Target, a DivIVA domain-containing protein from an unclassified Crossiella (possibly a single domain of it): MNERGLTPKDIREVEFSMSTLLRRGYDEGEVDAFLDRVEATLRGADSVTARQVDEVTFSRPPLGRRGYNVDEVDAFLDQVVVTLSAVDEATG

Starting binder, a nanobody numbered sequentially along its chain: QVQLVESGGGLVQPGGSLRLSCAASGFTAKIRVMAWFRQAPGKEREGVSWLSSSSGSTTYVDSVKDRFTISRHNANNTVYLQMNMLKPEDTAIYYCAALVSRLPPERAGNMDYWGQGTQVTVSS

In silico complex, binder last:
Amino acid sequence: MNERGLTPKDIREVEFSMSTLLRRGYDEGEVDAFLDRVEATLRGADSVTARQVDEVTFSRPPLGRRGYNVDEVDAFLDQVVVTLSAVDEATG
Amino acid sequence: QVQLVESGGGLVQPGGSLRLSCAASGFTAKIRVMAWFRQAPGKEREGVSWLSSSSGSTTYVDSVKDRFTISRHNANNTVYLQMNMLKPEDTAIYYCAALVSRLPPERAGNMDYWGQGTQVTVSS
Repeated sequence: MNERGLTPKDIREVEFSMSTLLRRGYDEGEVDAFLDRVEATLRGADSVTARQVDEVTFSRPPLGRRGYNVDEVDAFLDQVVVTLSAVDEATG
Repeated sequence: QVQLVESGGGLVQPGGSLRLSCAASGFTAKIRVMAWFRQAPGKEREGVSWLSSSSGSTTYVDSVKDRFTISRHNANNTVYLQMNMLKPEDTAIYYCAALVSRLPPERAGNMDYWGQGTQVTVSS
């Protein structure tokens, strides 16, 4: 169990494998843009909530493009939910 | 293994009511959305209603708003669709579906698991 939650560095440095053409992937741009907001939130410059992270959706990549592996992105965002939930309870 | 089992379909007169149930079992991944889709003869499967597991938020297509209510029993991953004021155009096979990813839930092609369906017939 991680004793501390995710940090802005953890968000900036996360990497995801690419999906295969046969599996569903998430659009890279949408995931990257959302993670920028998560990083900013952890630095105090944005206000993404745990609920927003839990419920965010991402489109499939454009035709002929691979996207980020769905399982890896979802697992990471589940960790973000845990991190932000701890912050929300402390302030709320 | 993973199963979605629908029940509660049947024959009903216009203006009548039916309650559909969907029992989910065998899931190891978090279910993010439970949904109902329907398919009328000769038509494509279309979405009807969606329930977010985390927030409890519900969404409906316009044609069923104020007539259909999606709900769940928290303890056992059972989802219901209460259908009131039924019309002949509601006649269809109704399918339960589950999404475990963050893909948009409105498209049938994004759903991860499907039930086998239950027939609803509204006779004029």

The target site combines an acidic helical surface, including Asp54, Glu55, Asp71, Asp74 and Asp78, with loops carrying Tyr26, Phe58 and Arg60. All structures and binding effects here are computed, and none has been checked by experiment. Every substitution is in the binder, whose CDR loops supply the contacts.

What happens with Lys30Arg in CDR1 and Ser52His in CDR2? Lys30 forms a salt bridge with target Asp54, and Ser52 hydrogen-bonds to target Glu55. The variant ranks better and becomes the current lead. Arg30 keeps the bridge, while His52 rests against Glu55. The binder's Arg102 and Pro104 also gain contacts, so the benefit may partly reflect a closer overall fit.

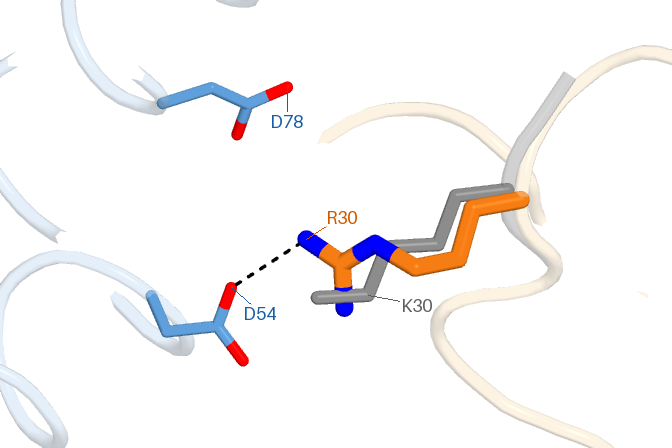
Lys30Arg near target Asp54 and Asp78, with the old side chain gray, the new one orange and target residues blue. These views use one predicted model apiece and draw its polar contacts as dashes; the description keeps to bonds found in a majority of the models.

How do Ser53Ile, Ser101Thr and Leu103Phe compare? Ser53 has no lasting contact; in CDR3, Ser101 grazes the target and Leu103 lies against target Tyr26 and Arg60. This combination is predicted to strengthen binding and is carried forward. Ile53 stays clear, Thr101 meets target Val70, and Phe103 extends its reach to Gly25, Ser59 and Val70. The broad ring probably fills this patch more fully, though its effect is not isolated.

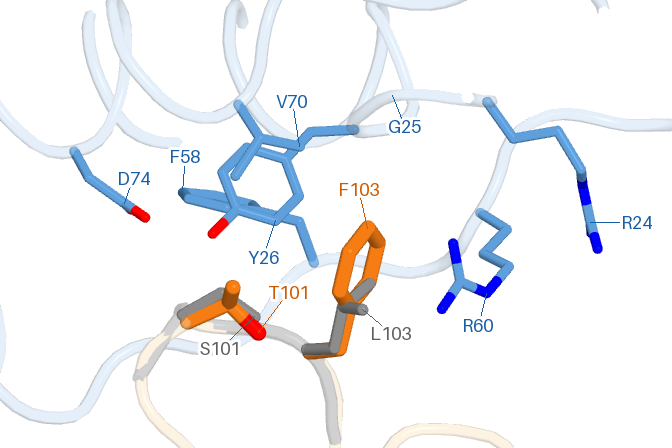
Leu103Phe and Ser101Thr with target Tyr26, Arg60 and Val70.

What about Val100Gly and Arg107Leu in CDR3? Val100 only brushes target Asp74, and Arg107 has no regular partner. The pair comes out ahead in the prediction, so the lead now includes both. Neither new residue adds a contact. Binder Ser57 switches from target Arg51 to Glu55 and binder Arg30 leaves Asp54, but the contacts do not explain the gain.

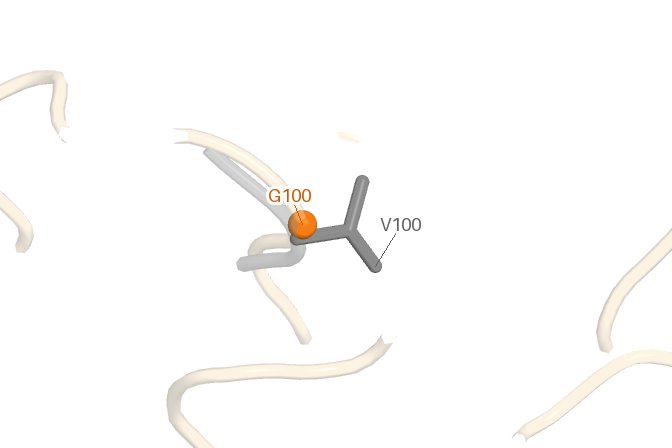
Val100Gly, with no target residue near enough to draw.

What follows from Ser55Thr, Ser57Thr and Leu99Gln? Both CDR2 serines hydrogen-bond to target Glu55, Ser55 also touches target Arg51, and Leu99 has no steady contact. Predicted binding is essentially unchanged, and the lead stays. The threonines retain the bonds to Glu55 and add some contacts, while Gln99 makes none. Keeping the hydroxyl groups may be enough here.

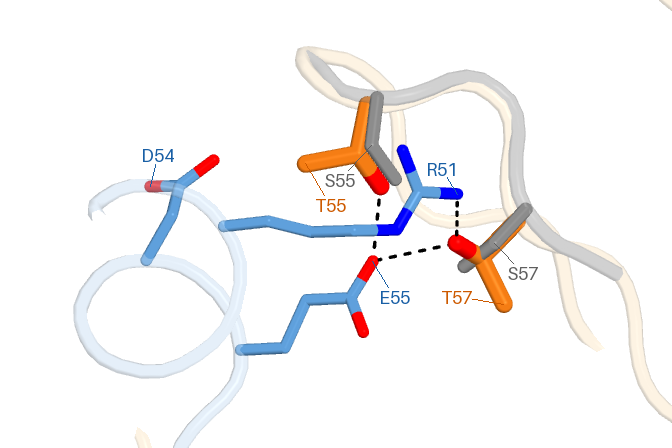
Ser55Thr and Ser57Thr beside target Arg51, Asp54 and Glu55.

How does a variant with Arg32Leu, Ser57Asp and Phe103Trp fare? Arg32 bridges target Asp54 and Asp78, Ser57 bonds to target Glu55, and Phe103 covers the Tyr26 patch. It is predicted to bind far worse. Trp103 keeps the same partners, but Leu32 loses both bridges, and Asp57 pairs with target Arg51 while sitting near the like-charged Glu55. Poorer charge matching is a likely cause, although the larger ring could contribute.

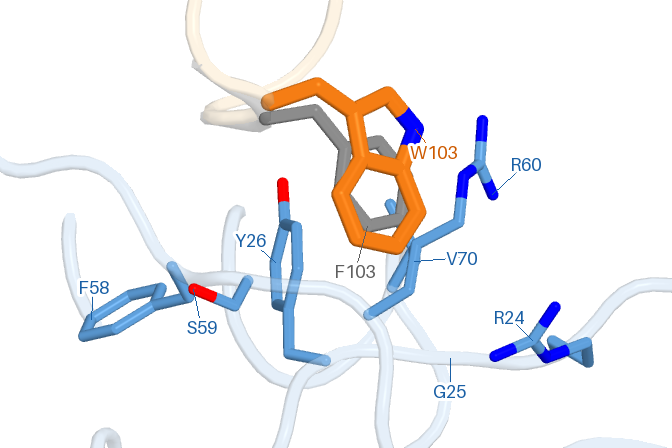
Phe103Trp among target Gly25, Tyr26, Ser59, Arg60 and Val70.

Where do Arg32Tyr, Ser54Tyr and Asn110Asp leave the design? Besides Arg32's bridges, the old contacts are Ser54's light touch on target Asp54 and Asn110's hydrogen bond to target Arg60. The variant ranks worse. Tyr32 bonds to target Asp78, Tyr54 reaches target Val81 and Ser85, and Asp110 forms a salt bridge with Arg60. These additions may fail to repay the positive charge lost at binder position 32.

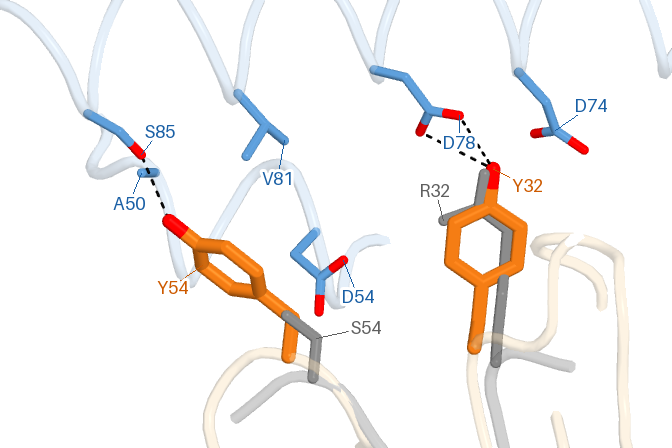
Arg32Tyr and Ser54Tyr near target Asp54, Asp78, Val81 and Ser85.

What is the effect of Ser57His with Phe103Leu? Ser57 bonds to target Glu55, and Phe103 spans the patch from target Tyr26 to Val70. Together they are predicted to weaken binding. His57 bonds to both Arg51 and Glu55 of the target, but Leu103 holds only Tyr26 and Arg60. The reduced coverage seems the likelier cost.

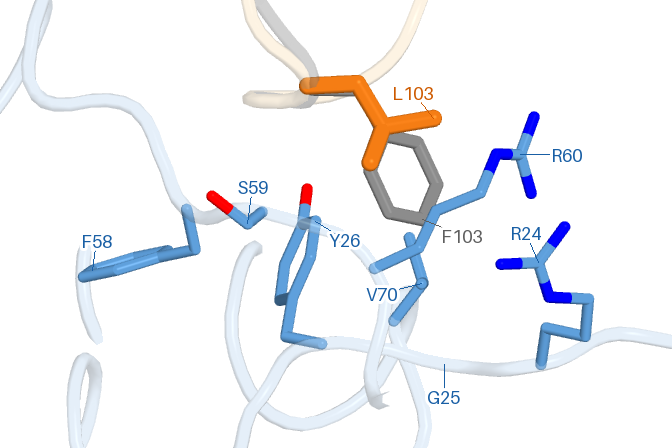
Phe103Leu facing target Tyr26, Arg60 and Val70.

And if Phe103Leu accompanies Arg102Asp? Next to Phe103 and its patch, Arg102 bridges target Asp74 and Asp78, lies against Tyr26, Val56, Phe58 and Leu77, and hydrogen-bonds to the target backbone. This variant falls far behind in the prediction. No reliable bound arrangement emerges. Since Leu103 still docks in the previous variant, the main suspect is Asp102, which would bring negative charge toward the target's aspartates.

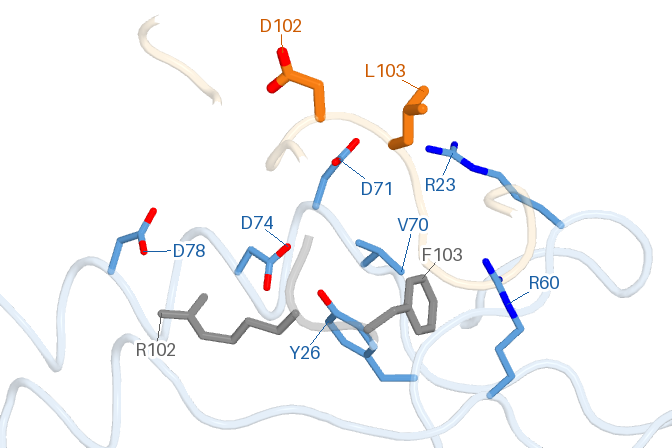
Arg102Asp and Phe103Leu laid onto the earlier design's pose, near target Tyr26, Asp74 and Asp78.

How does the binder respond to Ser57Lys and Arg102Gly? These replace the serine bonded to target Glu55 and the arginine bridging target Asp74 and Asp78. The result ranks much worse, and its placement on the target is uncertain. Glycine removes the side chain's charge and packing, and may also loosen CDR3.

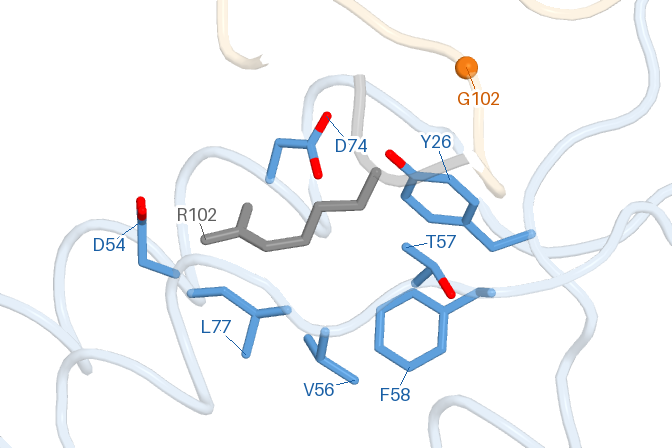
Arg102Gly laid onto the earlier design's pose, with target Tyr26, Phe58, Asp74 and Leu77.

What do Pro104Arg and Asn110Gln do in CDR3? Pro104 rests on target Thr57, and Asn110 bonds to target Arg60. The variant is predicted to bind worse. Arg104 bonds instead to target Ser59, and Gln110 to target Arg24. Losing proline's rigidity or the original partners could outweigh these new bonds.

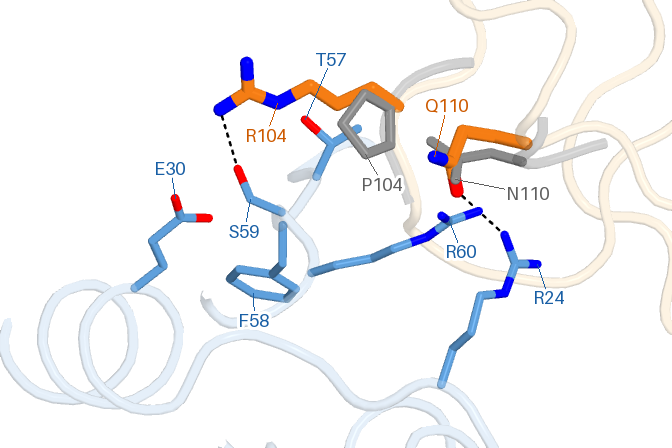
Pro104Arg and Asn110Gln near target Arg24, Thr57, Ser59 and Arg60.

How does Ser57Lys fare alongside Phe103Ser? The outgoing serine bonds to target Glu55, and the outgoing ring covers the Tyr26 patch. Predicted binding weakens sharply. Both new residues only skim the target, and binder Asn110 loses its bond to Arg60. Serine is probably too small for the patch. This variant still docks with Lys57, which points to Gly102 as the larger problem in their earlier pairing.

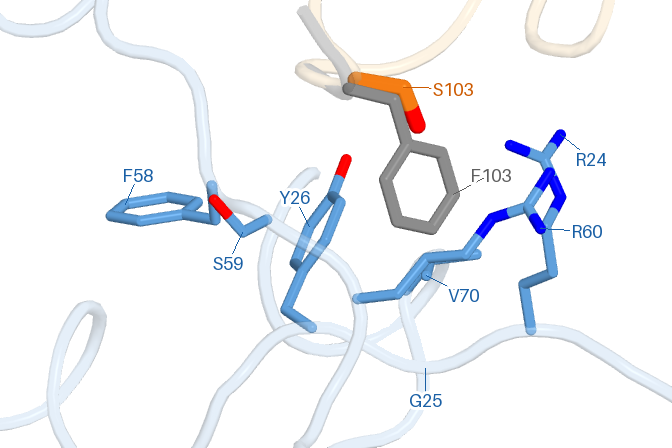
Phe103Ser opposite target Gly25, Tyr26, Arg60 and Val70.

What comes of Arg102Gly, Phe103Tyr and Gly109Thr? Arg102 reaches the target's aspartates, Phe103 lies on the Tyr26 patch, and Gly109 has no lasting contact in the current lead. The trio ranks far worse. Again a variant with Gly102 has no dependable docking position, so little can be learned about Tyr103 or Thr109.

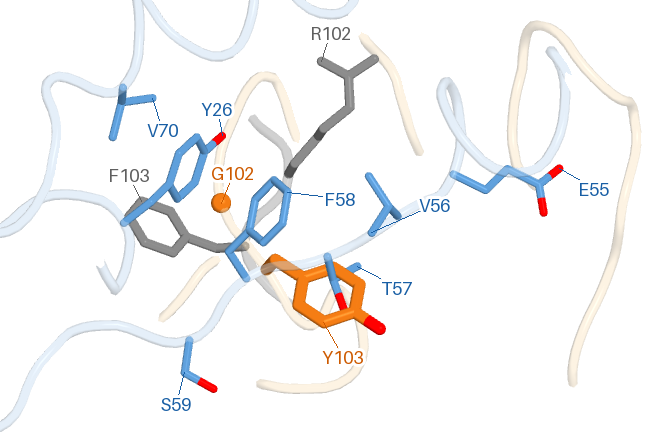
Arg102Gly and Phe103Tyr laid onto the earlier design's pose, near target Tyr26, Phe58 and Val70.

How do His52Arg and Phe103Asp change things? His52 leans on target Glu55, and Phe103's partners include target Tyr26 and Arg60. The prediction puts this variant well behind. Arg52 still touches Glu55, though binder Ser57 loses its bond there. Asp103 forms a salt bridge with Arg60 but gives up the ring's packing, suggesting that coverage matters more here than charge pairing.

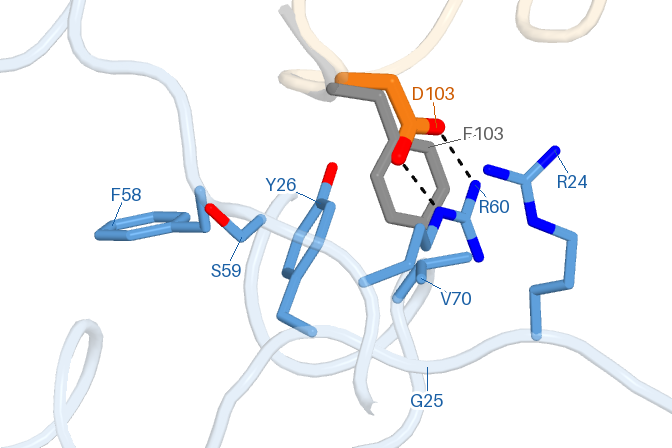
Phe103Asp with target Tyr26, Arg60 and Val70.

What happens with Arg30Lys and Ala108Pro? In the current lead, Arg30 bridges target Asp71, and Ala108 has no regular partner. The variant ranks about level, leaving the lead in place. Lys30 bridges target Asp78, Pro108 stays clear, and binder Arg32 loses its bridge to Asp54. With several aspartates within reach, either positive side chain seems able to find a partner.

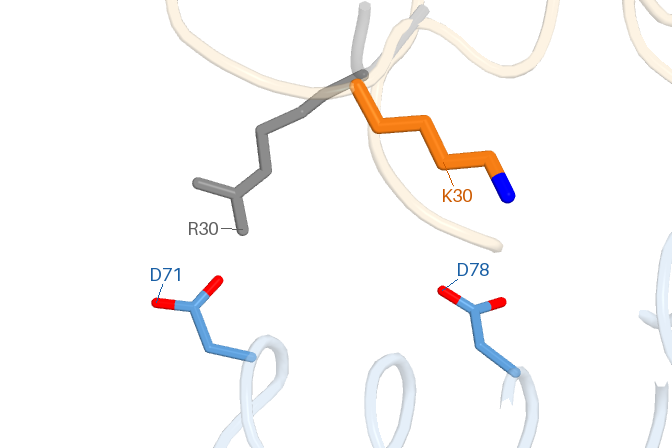
Arg30Lys near target Asp71 and Asp78.

What about Ser54Gly, Pro105Ile and Gly109Glu? Ser54 grazes target Asp54, Pro105 grazes target Thr57, and Gly109 makes no steady contact. The prediction shows no clear change, and the substitutions are not kept. Gly54 still only brushes Asp54, while Ile105 and Glu109 find no partners. These positions probably contribute little directly.

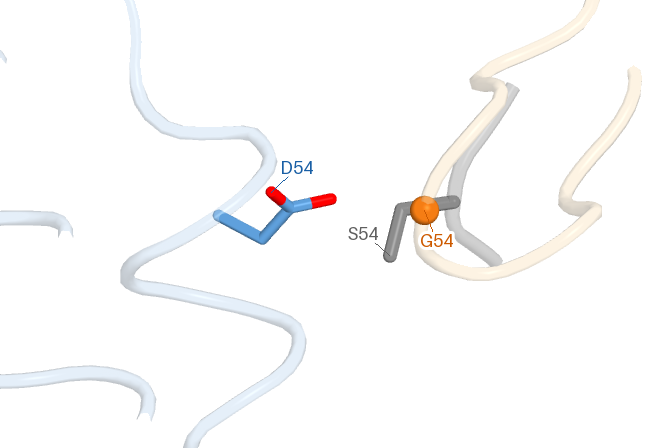
Ser54Gly beside target Asp54.

How do Arg32His and Arg102Ala compare with the current lead? Arg32 bridges target Asp54 and Asp78, and Arg102 bridges target Asp74 and Asp78. The pair is predicted to weaken binding. His32 touches Asp54 without a salt bridge, and Ala102 keeps only its packing and backbone hydrogen bonds with target Tyr26 and Phe58. The lost charges probably explain the decline, while those backbone bonds may help preserve the docking that the glycine and aspartate variants lose.

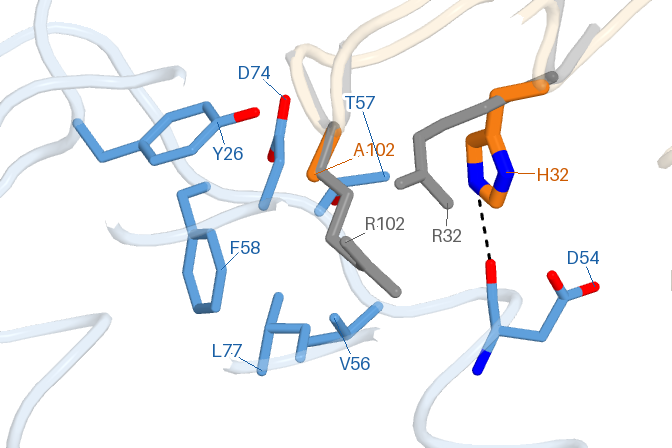
Arg102Ala and Arg32His near target Tyr26, Asp54, Phe58 and Asp74.

The best design overall is the third variant, carrying Lys30Arg, Ser52His, Ser53Ile, Val100Gly, Ser101Thr, Leu103Phe and Arg107Leu. It ranks far better than the starting binder, with a confidently modeled interface.

Its sequence is: QVQLVESGGGLVQPGGSLRLSCAASGFTARIRVMAWFRQAPGKEREGVSWLHISSGSTTYVDSVKDRFTISRHNANNTVYLQMNMLKPEDTAIYYCAALGTRFPPELAGNMDYWGQGTQVTVSS

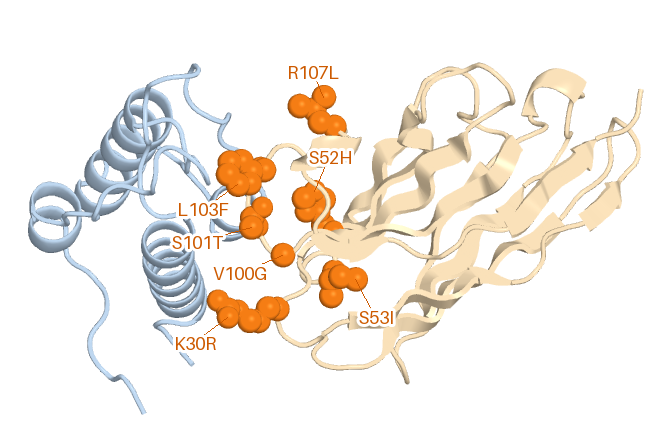
The final complex, with the target pale blue, the binder pale orange and side chains that differ from the start shown as orange spheres.

The predictions favor a binder that meets this target's aspartates with positive charge and covers the neighboring loops with an aromatic ring. Binder Arg102 appears central, pairing with target Asp74 and Asp78 while its backbone bonds to Tyr26 and Phe58. Arg32 adds bridges to Asp54 and Asp78, and binder position 30 accepts arginine or lysine. Phe103 suits the patch around target Tyr26, Arg60 and Val70. Around these, the models favor small hydroxyl side chains at binder positions 55 and 57 facing target Glu55, along with keeping Pro104 and Asn110.

Because the substitutions come in groups, individual roles remain inferences. The predictions argue against removing the charge at binder position 32 or 102, especially by placing glycine or aspartate at 102, and against shrinking Phe103 or putting an acidic side chain beside target Glu55.